Tuning an antibody Fv against a Sphingomonas DUF1963 protein

The starting design is an antibody Fv that sits with its CDR-H3 loop between a helix and neighbouring strands of a DUF1963 domain-containing protein from Sphingomonas. All structures here are computed, and whether a mutation strengthens, weakens or preserves binding is likewise a prediction.

Target: MTTEKTQGDAAAILKRIGLELPPTAKSEFAEQNSGQDDSARLVAVMPMGDWKALLARLPMPESDQAPFEAEANFHLGADKGQWTPGKAKGLETVQLPWHGGAESLNLGIAPAGQDEVRLFIYWYQL

Starting design: VH: EVQLQQSGTVLARPGASVKMSCEASGYTSTNYYIHWVKQRPGQGLEWIGAIYPGDGDTSYIQKFKGKAKLTAVTSTTSVYMELSSLTNEDSAVYYCTLERLLSAKDYWGQGTLVTVSA VL: EIVLTQSPVTLSVTPGDSVSLSCRASRDVSSFLHWFQQTSHESPRLLIKYATSLNSGIPSRFSGSGSGTDFTLSINSVETEDFGMYFCQQEYDESRTFGGGTKLEIK

Backbone model:
Amino acid sequence: MTTEKTQGDAAAILKRIGLELPPTAKSEFAEQNSGQDDSARLVAVMPMGDWKALLARLPMPESDQAPFEAEANFHLGADKGQWTPGKAKGLETVQLPWHGGAESLNLGIAPAGQDEVRLFIYWYQL
Amino acid sequence: EVQLQQSGTVLARPGASVKMSCEASGYTSTNYYIHWVKQRPGQGLEWIGAIYPGDGDTSYIQKFKGKAKLTAVTSTTSVYMELSSLTNEDSAVYYCTLERLLSAKDYWGQGTLVTVSA
Amino acid sequence: EIVLTQSPVTLSVTPGDSVSLSCRASRDVSSFLHWFQQTSHESPRLLIKYATSLNSGIPSRFSGSGSGTDFTLSINSVETEDFGMYFCQQEYDESRTFGGGTKLEIK
Repeated sequence: MTTEKTQGDAAAILKRIGLELPPTAKSEFAEQNSGQDDSARLVAVMPMGDWKALLARLPMPESDQAPFEAEANFHLGADKGQWTPGKAKGLETVQLPWHGGAESLNLGIAPAGQDEVRLFIYWYQL
Repeated sequence: EVQLQQSGTVLARPGASVKMSCEASGYTSTNYYIHWVKQRPGQGLEWIGAIYPGDGDTSYIQKFKGKAKLTAVTSTTSVYMELSSLTNEDSAVYYCTLERLLSAKDYWGQGTLVTVSA
Repeated sequence: EIVLTQSPVTLSVTPGDSVSLSCRASRDVSSFLHWFQQTSHESPRLLIKYATSLNSGIPSRFSGSGSGTDFTLSINSVETEDFGMYFCQQEYDESRTFGGGTKLEIK
């Protein structure tokens, strides 16, 4: 697979994914790759309350569905450069089928201080 | 399913210290925060603080700084709360709780009753 | 500190009645307000989160409304298992204060 890595524009990535973050969210990292199948990674910090509001709008699995995995490598891949979900304390992860299953939207969420969370996004075309 | 198991009832005298435990089962990791809540008889609930068992990192509401001490044992799912310089105001049921960031589920221990009397 | 004032302090009803419990915050807490139920000899359980969202496994006779400073928990057709204490909690700030509670008792 041939890929081309570029430093990402967080707004462009979110628009491509079709995911709207609260205006209080601050991007810490953004990267996108173009090739046969596109992918993107994004890290953003936001207030806990804004995360909880966003969570309520996500198509999360039913509460009695398969258990969420707490392992970063399962959904988010290995740490590399500024992409470090493996160092995030309290990280919880989920894989969401996206745009009718044509894409995968993998999310990680961890506390980032007392009143904030850090959101990890790993999106890719299938 | 996650369950939180708390240690049993404690009877203590004023001025003493007590230590109680909370153990999570149904998880194989320590990658979560445990919160502690106080409930005096016939009264409401008060949040005390939280601990991350993985490294022992803690936070407390100002009222409980110096009163409560949260600790964890490395490589276990057990956390502890120690209450010091006990007074009658410390007589309460103390709960440990866990909330997952990606789910609506809220887990509570059965509570530990602390009674402080002369 | 954000103070939550619950009213009434006690509410006496007959099974089958519908009731509303009030929680008023001293400051705007947006929608970061939760409702807990505590029946005798048990730990509290979460009923409603974020003012309006019914927690998993909670009967649909429970509902929540409000935002900002005024919040309501409603119970449609109270059942005998519903008697007990009800607490609101705000998570807008670090204090995570709870209200003083409303006792729902049989008339």

Numbering is sequential along each chain. Antibody residues are marked VH or VL, and unmarked residues belong to the target.

In CDR-H3, VH Leu101 and VH Leu102 supply the hydrophobic contact, covering Met48, Trp51, Ile109 and their neighbours. Salt bridges surround them: VH Glu99 and VL Glu91 pair with Lys52, VH Arg100 with Glu92, and VH Asp55 and VH Asp57 with Lys89. VL Phe32 and VL Tyr50 lie along the helix, while VL Glu94 sits near Asp115. Each variant is built on and compared with the reference, the best design so far, which is initially this one.

1. Against the reference, mutating VH leucine 102 to glycine is predicted to be worse. The leucine reaches Trp51, Met60, Val94 and Ile109, and its backbone hydrogen-bonds to Glu92. The variant cannot be placed reliably on the target, so its contacts are unknown, but removing that side chain with nothing to compensate probably costs an anchor.

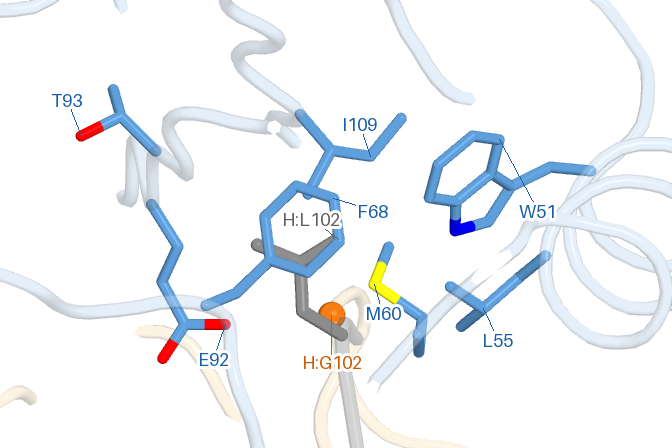
VH leucine 102 to glycine near Trp51, Met60 and Ile109, with the old side chain gray, the new residue orange and target residues blue. These views use one predicted model apiece and draw its polar contacts as dashes; only those that persist from model to model count as bonds in the text.

2. The sequence containing VH leucine 101 to arginine is predicted to bind more loosely. The leucine nestles among Met48, Ile109, Ala110 and Pro111. Again no trustworthy pose emerges, though a long, charged side chain would presumably suit this nonpolar site poorly.

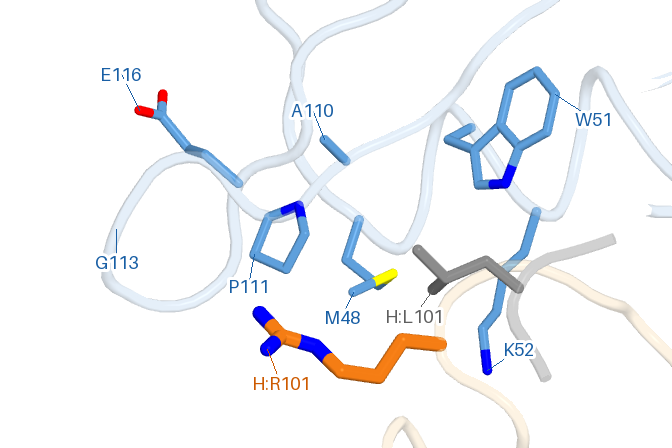
VH leucine 101 to arginine, with Met48, Trp51 and Pro111.

3. Together, VH leucine 102 to glycine, VH alanine 104 to leucine and VL phenylalanine 32 to leucine greatly increase predicted affinity. VH Gly102 only grazes the target, but VH Leu104 lies against Lys52, Leu55 and Ala56, where the alanine made no lasting contact. VL Leu32 keeps the contact with Gly49. The whole Fv shifts: VH Tyr27 hydrogen-bonds to Glu92, VH Tyr33 moves from Pro111 to Met48, and VH Tyr52 leaves Lys89.

Since the glycine alone was unfavorable, context matters. It may make room for a pose in which VH Leu104 grips the helix, although no mutation can be credited individually. All three carry forward as the new reference.

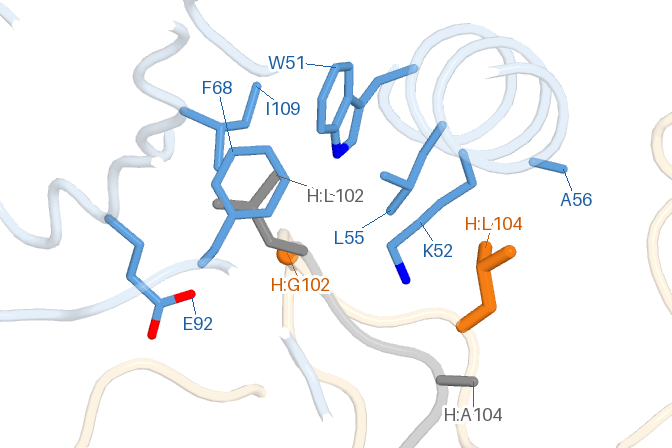
VH leucine 102 to glycine and VH alanine 104 to leucine, with Trp51, Lys52, Leu55 and Ala56.

4. A variant with VH glutamate 99 to aspartate and VH leucine 104 to tyrosine is computed to be worse than the reference. The shorter acid keeps its salt bridge to Lys52 but no longer lies against it. The tyrosine retains Leu55 and Ala56 and hydrogen-bonds to the Leu55 backbone, yet also gives up Lys52. Poorer packing around that lysine may explain the loss.

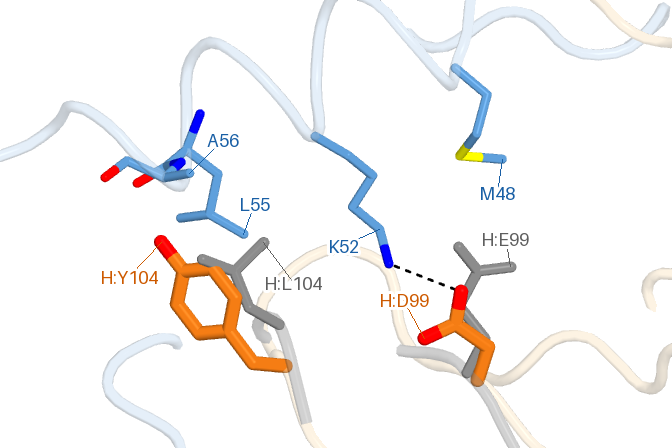
VH glutamate 99 to aspartate and VH leucine 104 to tyrosine, with Lys52, Leu55 and Ala56.

5. With VH leucine 101 to proline and VL serine 56 to arginine, the Fv is expected to bind much more loosely. Proline keeps most of the leucine's contacts, losing Ala110, and the arginine gains a salt bridge to Asp64. These contacts hardly account for so large a drop; proline may constrain CDR-H3 unfavorably.

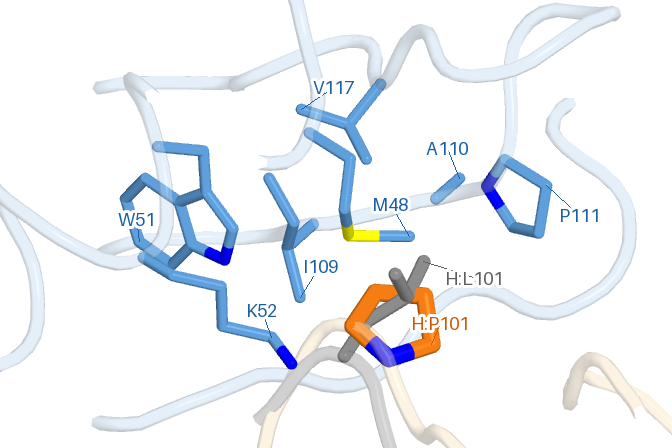
VH leucine 101 to proline, with Met48, Ile109, Ala110 and Pro111.

6. Changing VH aspartate 57 to leucine and VH serine 103 to lysine sharply decreases predicted affinity. Neither residue at VH 57 engages the target in this pose. The lysine preserves the serine's contacts with Lys52 and Ala66 and adds a hydrogen bond to the Asp64 backbone. The contacts leave the decline unexplained.

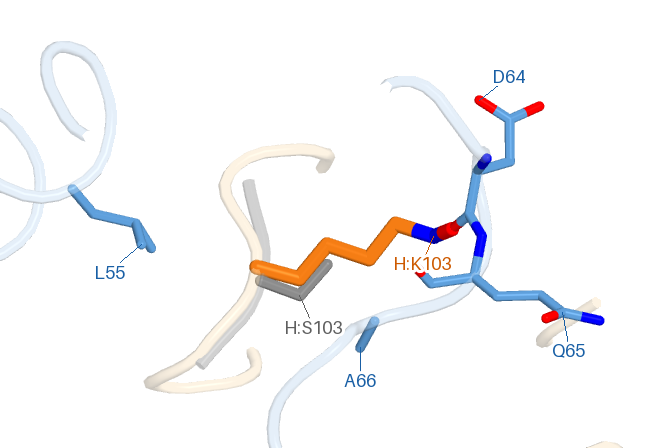
VH serine 103 to lysine, with Leu55, Asp64 and Ala66.

7. The combination of VH glutamate 99 to asparagine, VH glycine 102 to leucine and VH leucine 104 to glycine comes out far worse computationally. The restored VH Leu102 regains its hydrophobic site, and the Fv slides back toward its starting pose. However, neutral asparagine cannot form the Lys52 salt bridge, and VH Gly104 merely brushes Leu55. Refilling the old site apparently cannot repay these losses on the helix.

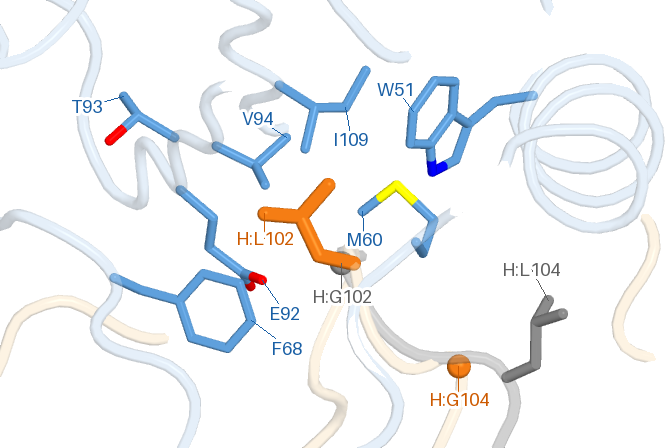
VH glycine 102 to leucine and VH leucine 104 to glycine, with Trp51, Met60, Phe68 and Ile109.

8. The sequence containing VH leucine 104 to phenylalanine and VL serine 56 to proline is predicted to bind far less tightly. The ring keeps Ala56 but loses Lys52 and Leu55, while the proline gives up only a glancing contact with Asp64. As with tyrosine, an aromatic ring may fit this helix face less well than branched leucine.

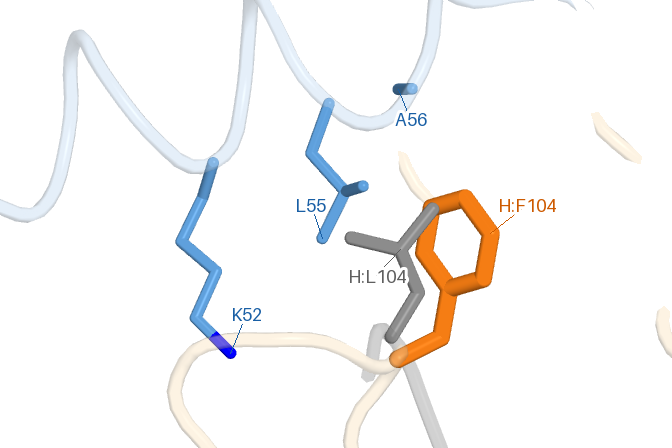
VH leucine 104 to phenylalanine, with Lys52, Leu55 and Ala56.

9. Changing VH asparagine 31 to threonine, VH tyrosine 52 to valine and VH aspartate 57 to serine leaves predicted affinity about the same. Threonine keeps Gly90 but loses Glu92, valine falls short of Pro111, and VH 57 stays clear of the target. VH Gly102 gains a backbone hydrogen bond to Glu92. This edge of the interface seems tolerant, and the reference stands.

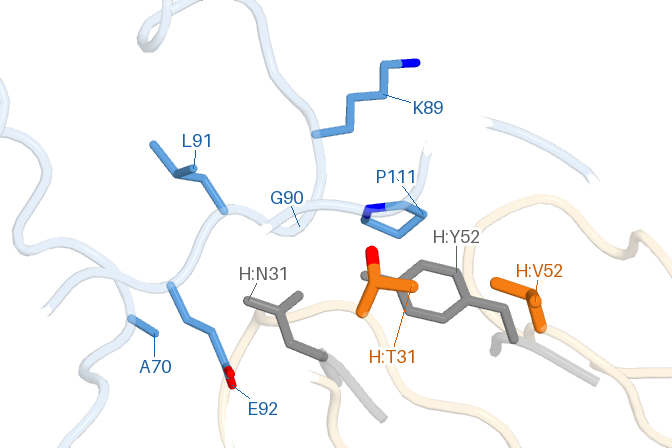
VH asparagine 31 to threonine and VH tyrosine 52 to valine, with Gly90, Glu92 and Pro111.

10. Relative to the reference, VH glutamate 99 to leucine is predicted to be far worse. Both the salt bridge and the packing against Lys52 disappear, and a new bridge from VH Asp55 to Lys89 does not compensate. This single mutation is the clearest evidence that Lys52 needs an acidic partner here.

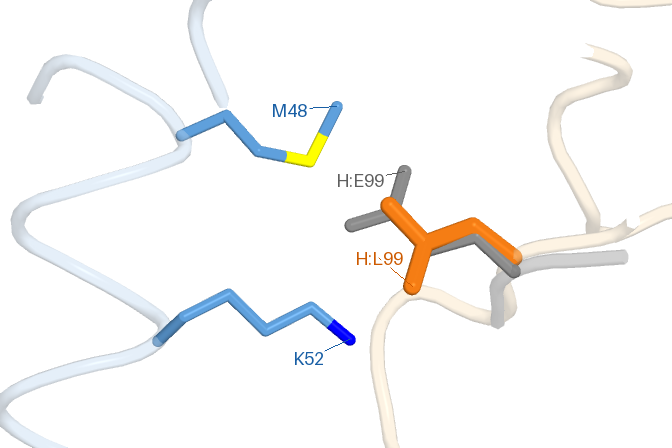
VH glutamate 99 to leucine, with Met48 and Lys52.

11. The Fv carrying VL tyrosine 50 to tryptophan is expected to bind much more weakly. Tryptophan retains Lys52 and Ala53 and extends to Ala56, so no lost contact explains the result. The larger ring may crowd the helix where VH Leu104 also sits.

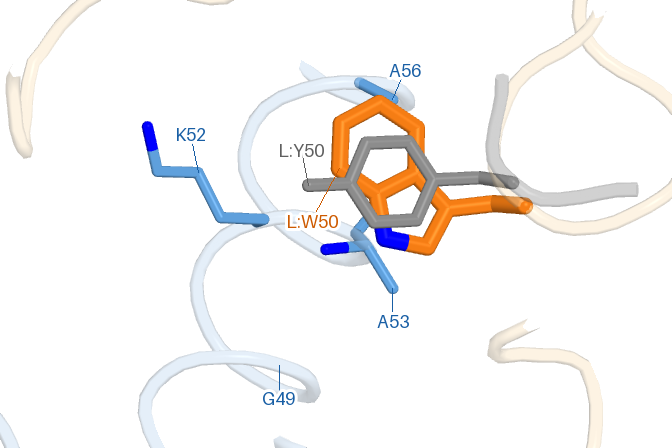
VL tyrosine 50 to tryptophan, with Lys52, Ala53 and Ala56.

12. Mutating VH tyrosine 52 to phenylalanine and VH leucine 104 to glutamate greatly lowers predicted affinity. Phenylalanine keeps the Pro111 contact, whereas glutamate holds only Leu55, losing Lys52 and Ala56. The likelier cause is the charge placed on a largely nonpolar patch, especially as a variant with valine at VH 52 was tolerated.

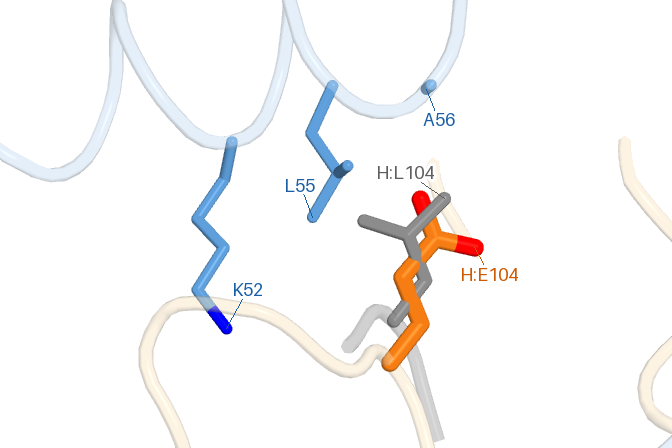
VH leucine 104 to glutamate, with Lys52, Leu55 and Ala56.

13. Compared with the reference, VL glutamate 94 to leucine is predicted to be better. The glutamate held a negative charge close to Asp115. Leucine rests against Met48 and Asp115, and its backbone hydrogen-bonds to the latter. Elsewhere, VH Asn31 and VH Gly102 gain hydrogen bonds to Leu91 and Glu92, respectively. Trading repulsion for hydrophobic contact plausibly explains the gain, and this variant becomes the reference.

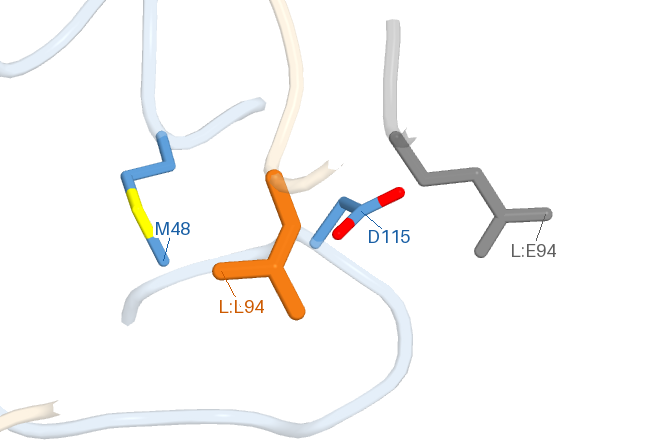
VL glutamate 94 to leucine near Met48 and Asp115, with the old binder laid onto the new pose.

14. The sequence containing VH proline 53 to valine and VL aspartate 93 to glutamate is predicted to bind more tightly. Neither new residue makes steady contact, and the aspartate's faint approach to Asp115 disappears. Elsewhere, VH Arg100 settles against Glu92, VL Leu32 against Lys52 and VL Tyr92 against Asp50, while VL Leu94 loses its packing with Asp115. The benefit appears indirect and cannot be assigned to either mutation. Both are kept.

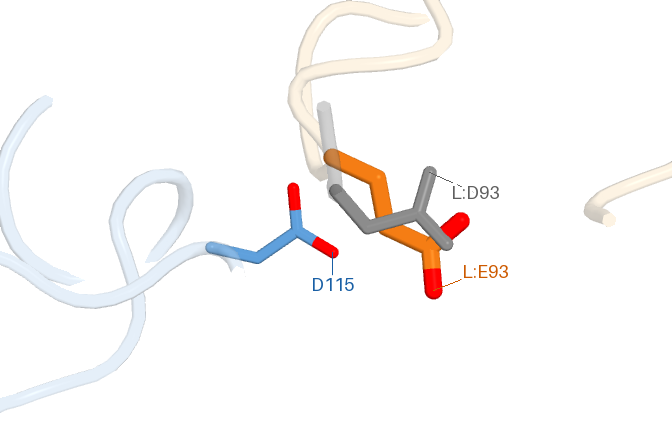
VL aspartate 93 to glutamate, with Asp115.

This last variant is the best overall, with a confidently modelled interface and predicted binding far better than at the start. It carries VH Val53, VH Gly102, VH Leu104, VL Leu32, VL Glu93 and VL Leu94.

Final design: VH: EVQLQQSGTVLARPGASVKMSCEASGYTSTNYYIHWVKQRPGQGLEWIGAIYVGDGDTSYIQKFKGKAKLTAVTSTTSVYMELSSLTNEDSAVYYCTLERLGSLKDYWGQGTLVTVSA VL: EIVLTQSPVTLSVTPGDSVSLSCRASRDVSSLLHWFQQTSHESPRLLIKYATSLNSGIPSRFSGSGSGTDFTLSINSVETEDFGMYFCQQEYELSRTFGGGTKLEIK

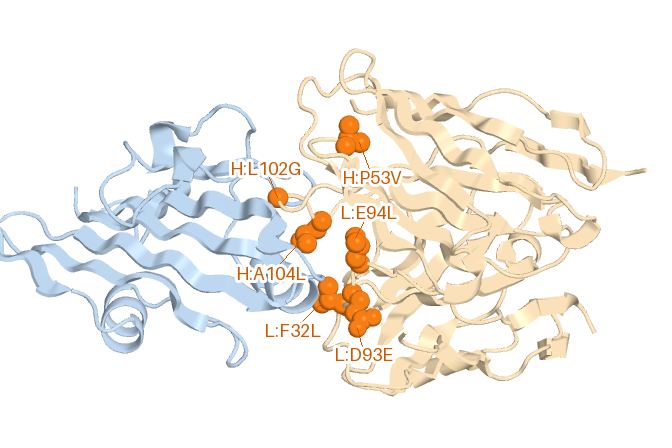
The final complex, with the target pale blue, the Fv pale orange and side chains that differ from the start as orange spheres.

For this target, the predictions favor a binder centred on the helix around Lys52. That lysine takes acidic partners, VH Glu99 and VL Glu91, while VH Arg100 pairs with Glu92. Leucine suits the nonpolar sites: VH 101 between Met48 and the Ile109 strand, VH 104 against Leu55 and Ala56, and VL 94 beside Met48. Glycine at VH 102 is favored only in company, as seen with VH Leu104 and VL Leu32, whereas VH 31, 52 and 57 appear more forgiving.

The predictions argue against removing the acid at VH 99, putting arginine at VH 101, enlarging VL Tyr50 to tryptophan or leaving an acid at VL 94 beside Asp115. Proline at VH 101 and aromatic or acidic residues at VH 104 also look unfavorable, though each was tried only alongside another mutation.